# Side-chain preferences at the interface between a minibinder and CutA

The surface that the binder covered on its target, the divalent cation tolerance protein CutA from Tissierellia, comprised helical segments and neighbouring loops. It presented aromatic rings, charged side chains and exposed backbone to two helices of a 91-residue minibinder. All structures and binding outcomes described here were computed, and none was measured experimentally.

Target sequence: MMYIKVEVFIPEQYEKNLIDALNTQGLLGAGAYDYVYASTKVMGHWRPLAGSKPFIGQTGALCGSKELKLEFRIQKNQKNVAESIIRRNHPYEEPIINFIELI

Starting binder sequence: SEERARRLLEEFLAAVERKSRQQWEIFEEDVAAARAELAERIESGGEDAVTEEEAEEQFARFLRITGAELVSAMLATFDFYYSQLQERLAQ

Folding the sequences together gives this model.
Amino acid sequence: MMYIKVEVFIPEQYEKNLIDALNTQGLLGAGAYDYVYASTKVMGHWRPLAGSKPFIGQTGALCGSKELKLEFRIQKNQKNVAESIIRRNHPYEEPIINFIELI
Amino acid sequence: SEERARRLLEEFLAAVERKSRQQWEIFEEDVAAARAELAERIESGGEDAVTEEEAEEQFARFLRITGAELVSAMLATFDFYYSQLQERLAQ
Repeated sequence: MMYIKVEVFIPEQYEKNLIDALNTQGLLGAGAYDYVYASTKVMGHWRPLAGSKPFIGQTGALCGSKELKLEFRIQKNQKNVAESIIRRNHPYEEPIINFIELI
Repeated sequence: SEERARRLLEEFLAAVERKSRQQWEIFEEDVAAARAELAERIESGGEDAVTEEEAEEQFARFLRITGAELVSAMLATFDFYYSQLQERLAQ
């Protein structure tokens, strides 16, 4: 029916756990293939603000870390399942997860 | 210093606890959703209908698979925060 693109940023060491979990639930399928996704090496950037309790980085300091941008397509009705799997299998408390409608 | 090391250990434990609690809460929500979905299929007369026995078997399989995934994810969480702790202690 309608499709959405998922983008998630994750440290490279945790890619396999997340990708396997997504594929086990049928979220990485495309026709006669599974494990259909793209990965791009990126540098993540952030600065924790006052009042945050960062374990990664320091309040007030600009931080960077090597990550992967993972990209794949799901049906719109699979958004909640995908989000649950990503959040369970992501090491960050508040990972960046983008859901983008496709035409 | 001892003070710094103690503070970093406390921060590490708090971070692991917060993430693990989040993972558990998500798991609990998924369990509740699975129960509700199977309950609807027991009441359904449609193509997706199941008997109570089939629902029990499907729910048990769901718990086994999802529970193993949860444990694996929690171990990865511990590993992630432990590696960050080691990095901070080396500073």

Every substitution was made in the binder, and each mutant was built from and compared with the best design so far.

## The flanks of target R88

The first mutant combined Q22N in helix 1 with E69W in helix 2, and predicted affinity decreased sharply. Binder Q22 had hydrogen-bonded to the backbone of target E93, while E69 had formed a salt bridge with target R88, bonded to N89 and rested against A21. The mutant could not be placed reliably on the target. A shorter amide and a bulky ring may both have disrupted polar contacts, but their effects could not be separated.

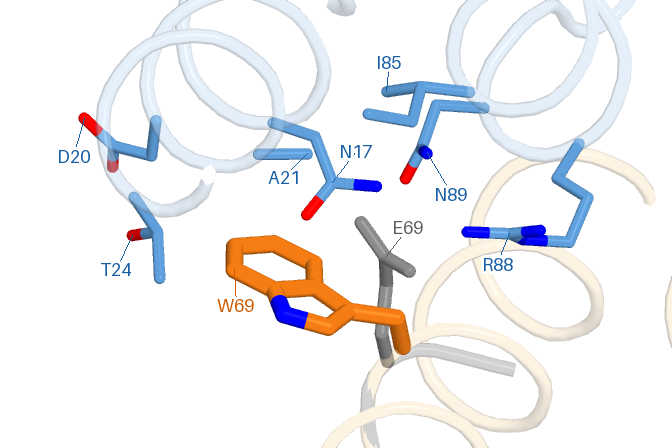
Binder E69W, with the old side chain in gray, the new one in orange and target residues, including A21, R88 and N89, in blue. Each close-up shows one of several predicted models, with close polar atoms joined by dashes; the text goes by what most predictions agree on, which may be fewer bonds.

With I26D in helix 1, computed binding went down. The isoleucine had lain against target S84, R87 and R88, whereas aspartate only grazed S84 and R88. Although an acid might seem suited to nearby arginines, their long hydrocarbon stems probably favored a nonpolar partner here.

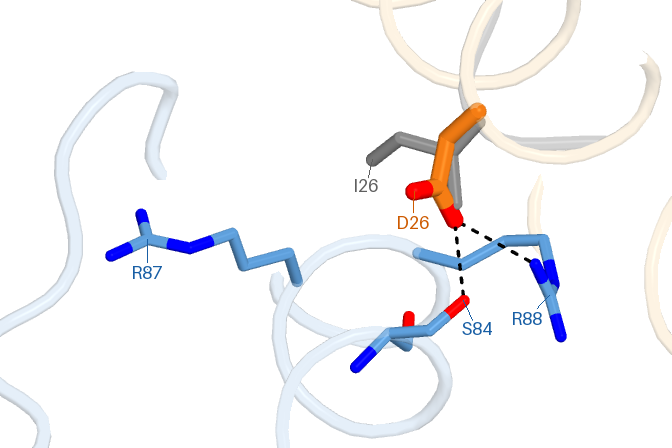
Binder I26D beside target S84, R87 and R88.

Pairing R18I with Q23W in helix 1 had a strongly negative predicted effect. Binder R18 had made a salt bridge with target E93, and Q23 had contacted target R88 and hydrogen-bonded to its backbone. No dependable model of the complex emerged, perhaps because both polar interactions were given up at once.

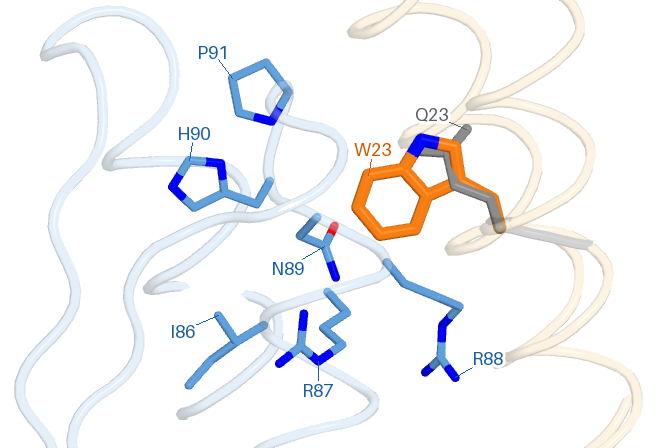
Binder Q23W, overlaid on the earlier design's pose, near target R87, R88 and N89.

Predicted affinity was much lower for Q23G with E69A. Both original side chains had engaged target R88, and neither replacement had the reach or polar groups to do likewise. Glycine may also have destabilized helix 1, although the bound arrangement was too uncertain to interpret. The starting sequence remained the best design so far.

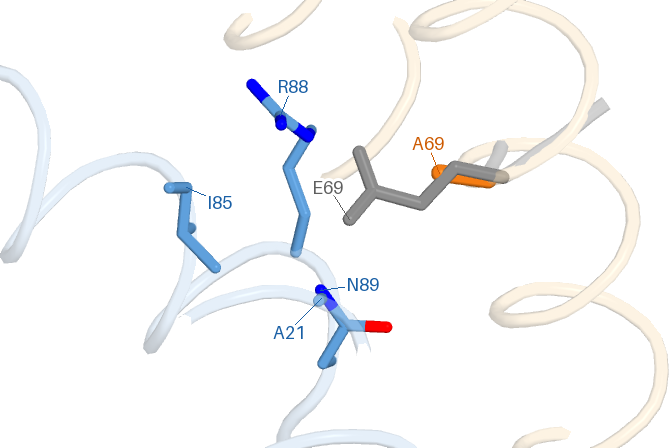
Binder E69A near target A21, I85, R88 and N89.

## The surface around target Y14

The mutant carrying E29Q and F80W showed higher predicted affinity and became the best design so far. Position 29, in helix 1, had no consistent target contact before or after. In helix 2, tryptophan retained the phenylalanine's packing against target Y14, I56, P91 and Y92 and extended to P11 and Q13. Hydrogen bonding to target Y14 shifted from binder positions 79 and 80 to T77. The gain could not be assigned to either substitution alone.

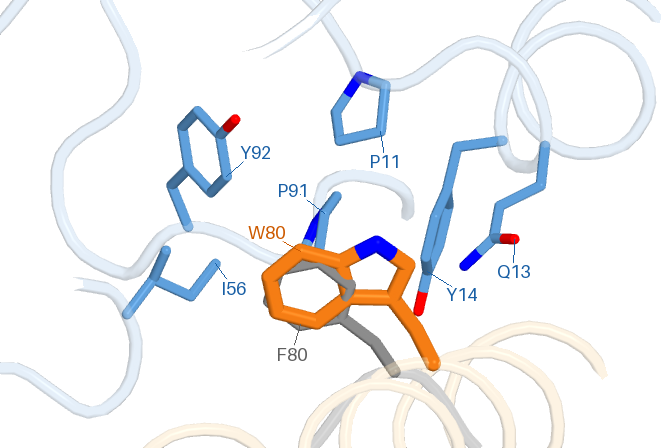
Binder F80W among target P11, Q13, Y14, I56, P91 and Y92.

Adding A73S and S83H in helix 2 decreased predicted affinity. Binder residue 73 stayed against target N89 and acquired a backbone hydrogen bond to target Y14, while residue 83 still only brushed target Q13. These contacts did not explain the decline.

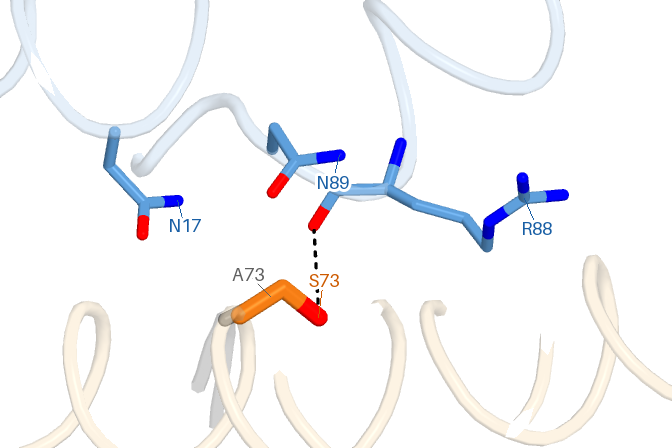
Binder A73S beside target N17, R88 and N89.

For A76S, also in helix 2, the predicted effect was negative. Serine kept the alanine's packing against target Y14, but a backbone hydrogen bond to that residue gave way to a bond with target N17. A nonpolar side chain may have been a better neighbour for the tyrosine ring.

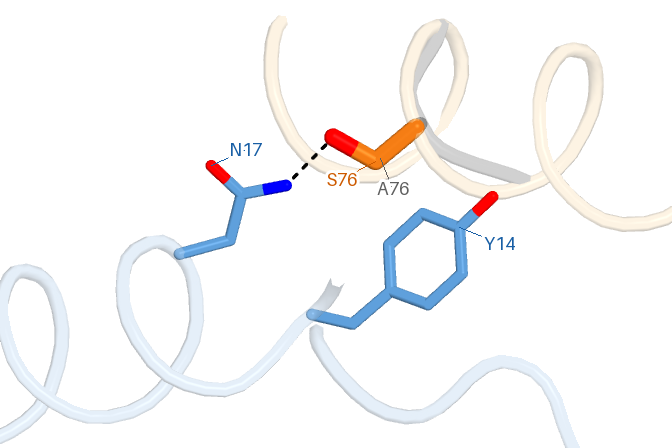
Binder A76S with target Y14 and N17.

## The loops bearing target F55 and E93

Computed binding was essentially unchanged by E11M in helix 1 with L85S in helix 2, and the pair was not retained. Methionine leaned on target F55 as glutamate had, and binder residue 85 remained at the fringe of that ring. Binder F12 lost its contact with the same ring, at no evident net cost.

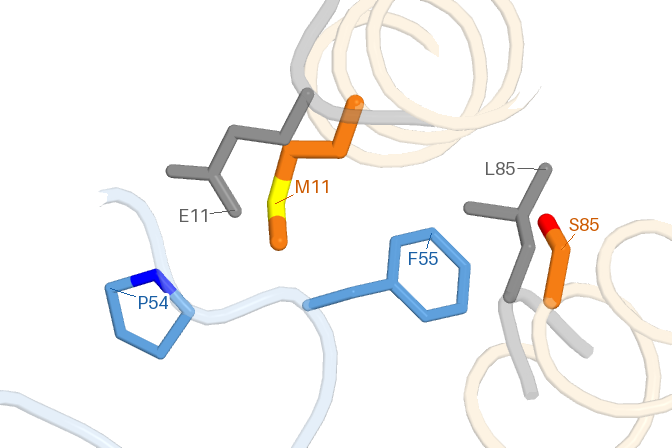
Binder E11M and L85S near target P54 and F55.

When Q22M was combined with S72H, predicted affinity decreased. Methionine still lay against target E93 but could not supply the glutamine's hydrogen bond to its backbone. In helix 2, S72 had bonded to target N17, whereas histidine found no lasting partner. Either lost bond could have contributed.

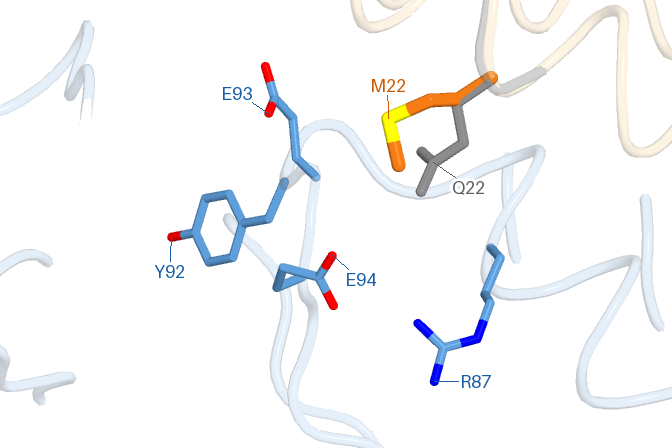
Binder Q22M beside target R87, Y92, E93 and E94.

Computed binding went down steeply with K19H and Q23D in helix 1. Binder K19 had contacted target P91 and hydrogen-bonded to the backbone of R87, H90 and Y92, while binder Q23 had bonded to that of target R88. The mutant's position on the target was unresolved. Histidine probably could not mimic lysine's long, ammonium-tipped chain, and a charged aspartate cannot donate to a backbone carbonyl.

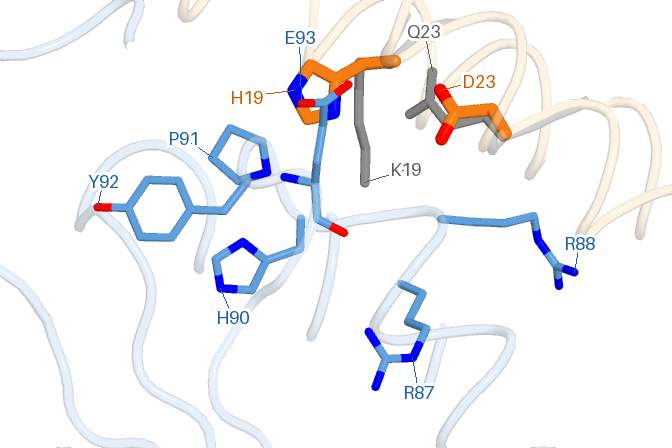
Binder K19H and Q23D, overlaid on the earlier design's pose, near target R87, R88, H90, P91 and Y92.

## The target helices and adjoining aromatic patch

Together, E69N and A76L increased predicted affinity, and both were carried forward alongside E29Q and F80W. Asparagine replaced the salt bridge to target R88 with a hydrogen bond and kept the bond to N89. Leucine maintained the contacts with target Y14 and also reached N17, plausibly filling space that alanine had left open. Elsewhere, binder L70 settled against target R88, and W80 gained a backbone bond to target Y14 as T77 lost its bonds there.

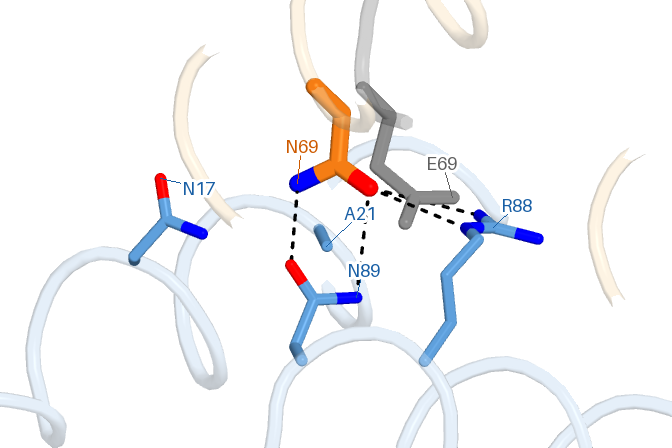
Binder E69N among target N17, A21, R88 and N89.

The predicted effect of E11G with I26E was negative. Glycine gave up most of the contact with target F55, and glutamate packed only against target R87, where isoleucine had also covered S84 and R88. The result agreed with I26D in suggesting that acids suited position 26 poorly, although glycine may have shared responsibility.

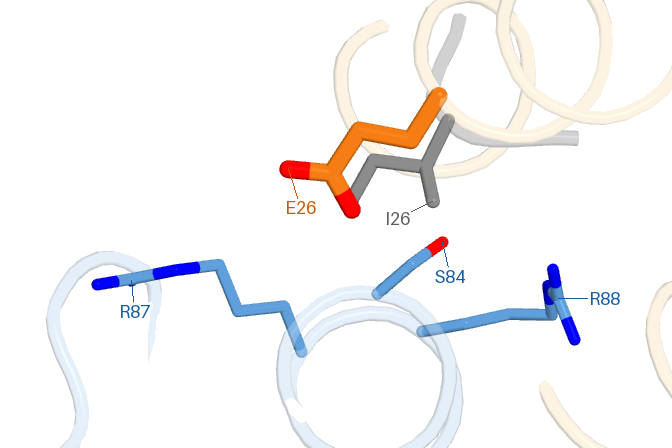
Binder I26E beside target S84, R87 and R88.

The reversion W80F gave higher predicted affinity and became the best design so far. Both rings contacted target Y14, I56, P91 and Y92, so the contacts offered no clear explanation. Phenylalanine was preferred in this background, suggesting that the earlier gain had come from E29Q or that tryptophan's value depended on neighbours such as binder residue 76.

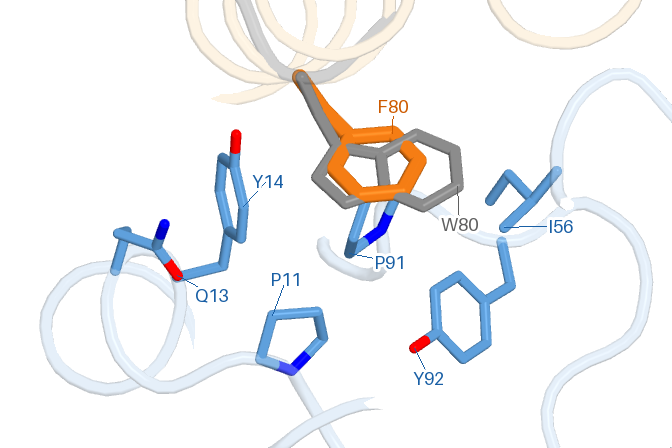
Binder W80F among target Y14, I56, P91 and Y92.

With the reversion N69E, predicted affinity was lower, so asparagine was kept. Glutamate restored the salt bridge to target R88 and packed against A21 and N89, while binder S72 bonded to target N17. These added contacts did not account for the loss. One possibility was that stripping water from the charged group cost more than the salt bridge returned.

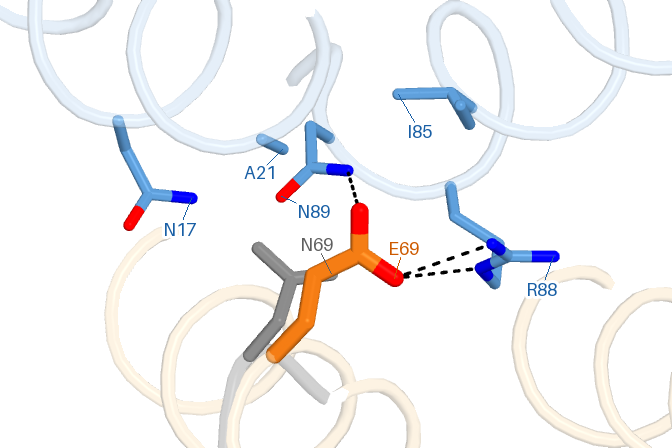
Binder N69E near target N17, A21, R88 and N89.

## Polar contacts from target S84 to E93

Combining R18E with D79A produced a large decrease in predicted affinity. The salt bridge from binder R18 to target E93 was replaced by two negative charges in close proximity. In helix 2, alanine lost the aspartate's hydrogen bond to target Y14. Repulsion was a likely contributor, though it was not tested separately.

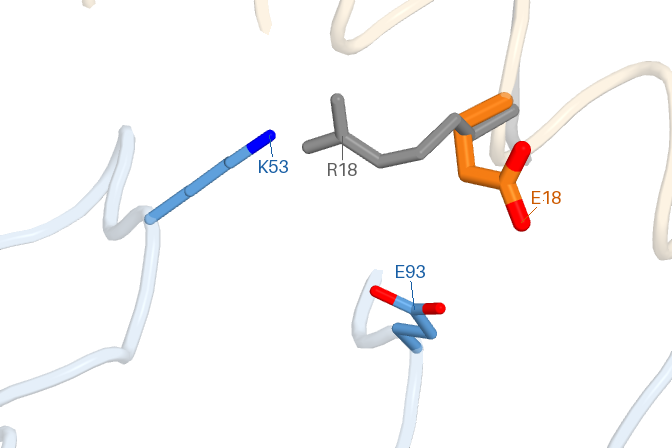
Binder R18E with target K53 and E93.

Computed binding went down with R18H alone. Histidine still touched target E93 and hydrogen-bonded to it, but the salt bridge disappeared, as did the packing of binder K19 against that glutamate. A long, positively charged side chain appeared to serve better than a shorter, mostly neutral one.

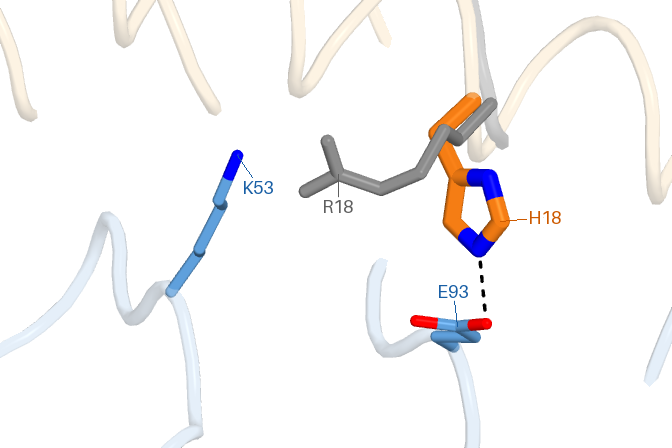
Binder R18H with target K53 and E93.

For D30H in helix 1 with Y81V in helix 2, predicted affinity was far lower. Histidine bonded to target S84 and R88 and packed against both and I85, but lacked the aspartate's salt bridge to R88. Valine stayed against target F55 without the tyrosine's hydrogen bond to the P91 backbone, and binder Q22 lost its bond to target E93. The added packing apparently could not offset these losses.

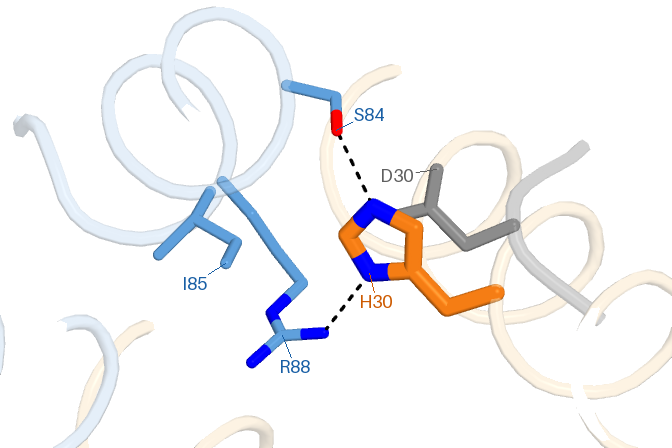
Binder D30H beside target S84, I85 and R88.

On its own, Y81F had a negative predicted effect. The ring remained against target F55, but the hydrogen bond to the backbone of target P91 was lost. Because the substitution removed only a hydroxyl, that bond was the likely reason for tyrosine's advantage.

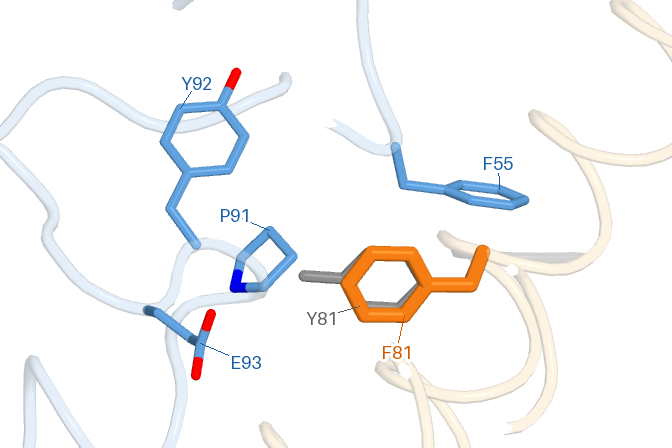
Binder Y81F among target F55, P91, Y92 and E93.

## The interface as a whole

The best design overall was the mutant obtained by W80F. It differed from the start by E29Q, E69N and A76L, and its predicted affinity was much higher.

Final binder sequence: SEERARRLLEEFLAAVERKSRQQWEIFEQDVAAARAELAERIESGGEDAVTEEEAEEQFARFLRITGANLVSAMLLTFDFYYSQLQERLAQ

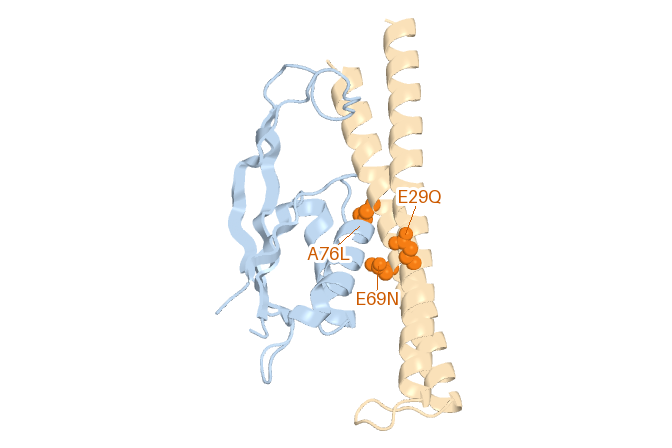
The final complex, with the target in pale blue, the binder in pale orange and side chains that differ from the start as orange spheres.

In binder helix 1, the predictions favored a positive R18 opposite target E93 and a nonpolar I26 against target S84, R87 and R88. They also supported keeping K19, Q22 and Q23 as hydrogen-bond partners for the target backbone, and an acidic D30 beside target R88, although these positions were changed only in double mutants.

In helix 2, they favored the neutral amide N69 at target R88 and N89, phenylalanine at position 80 in the patch around target Y14, and Y81, whose ring met target F55 and whose hydroxyl reached the P91 backbone. A nonpolar L76 beside target Y14 belonged to an improving pair, as did Q29 outside the interface, but neither was tested alone.

The predictions argued against acids at binder position 26, serine at 76, loss of the positive charge at 18 and removal of side chains that bonded to the target backbone. On this surface, they rewarded well-matched chemistry more consistently than additional contacts.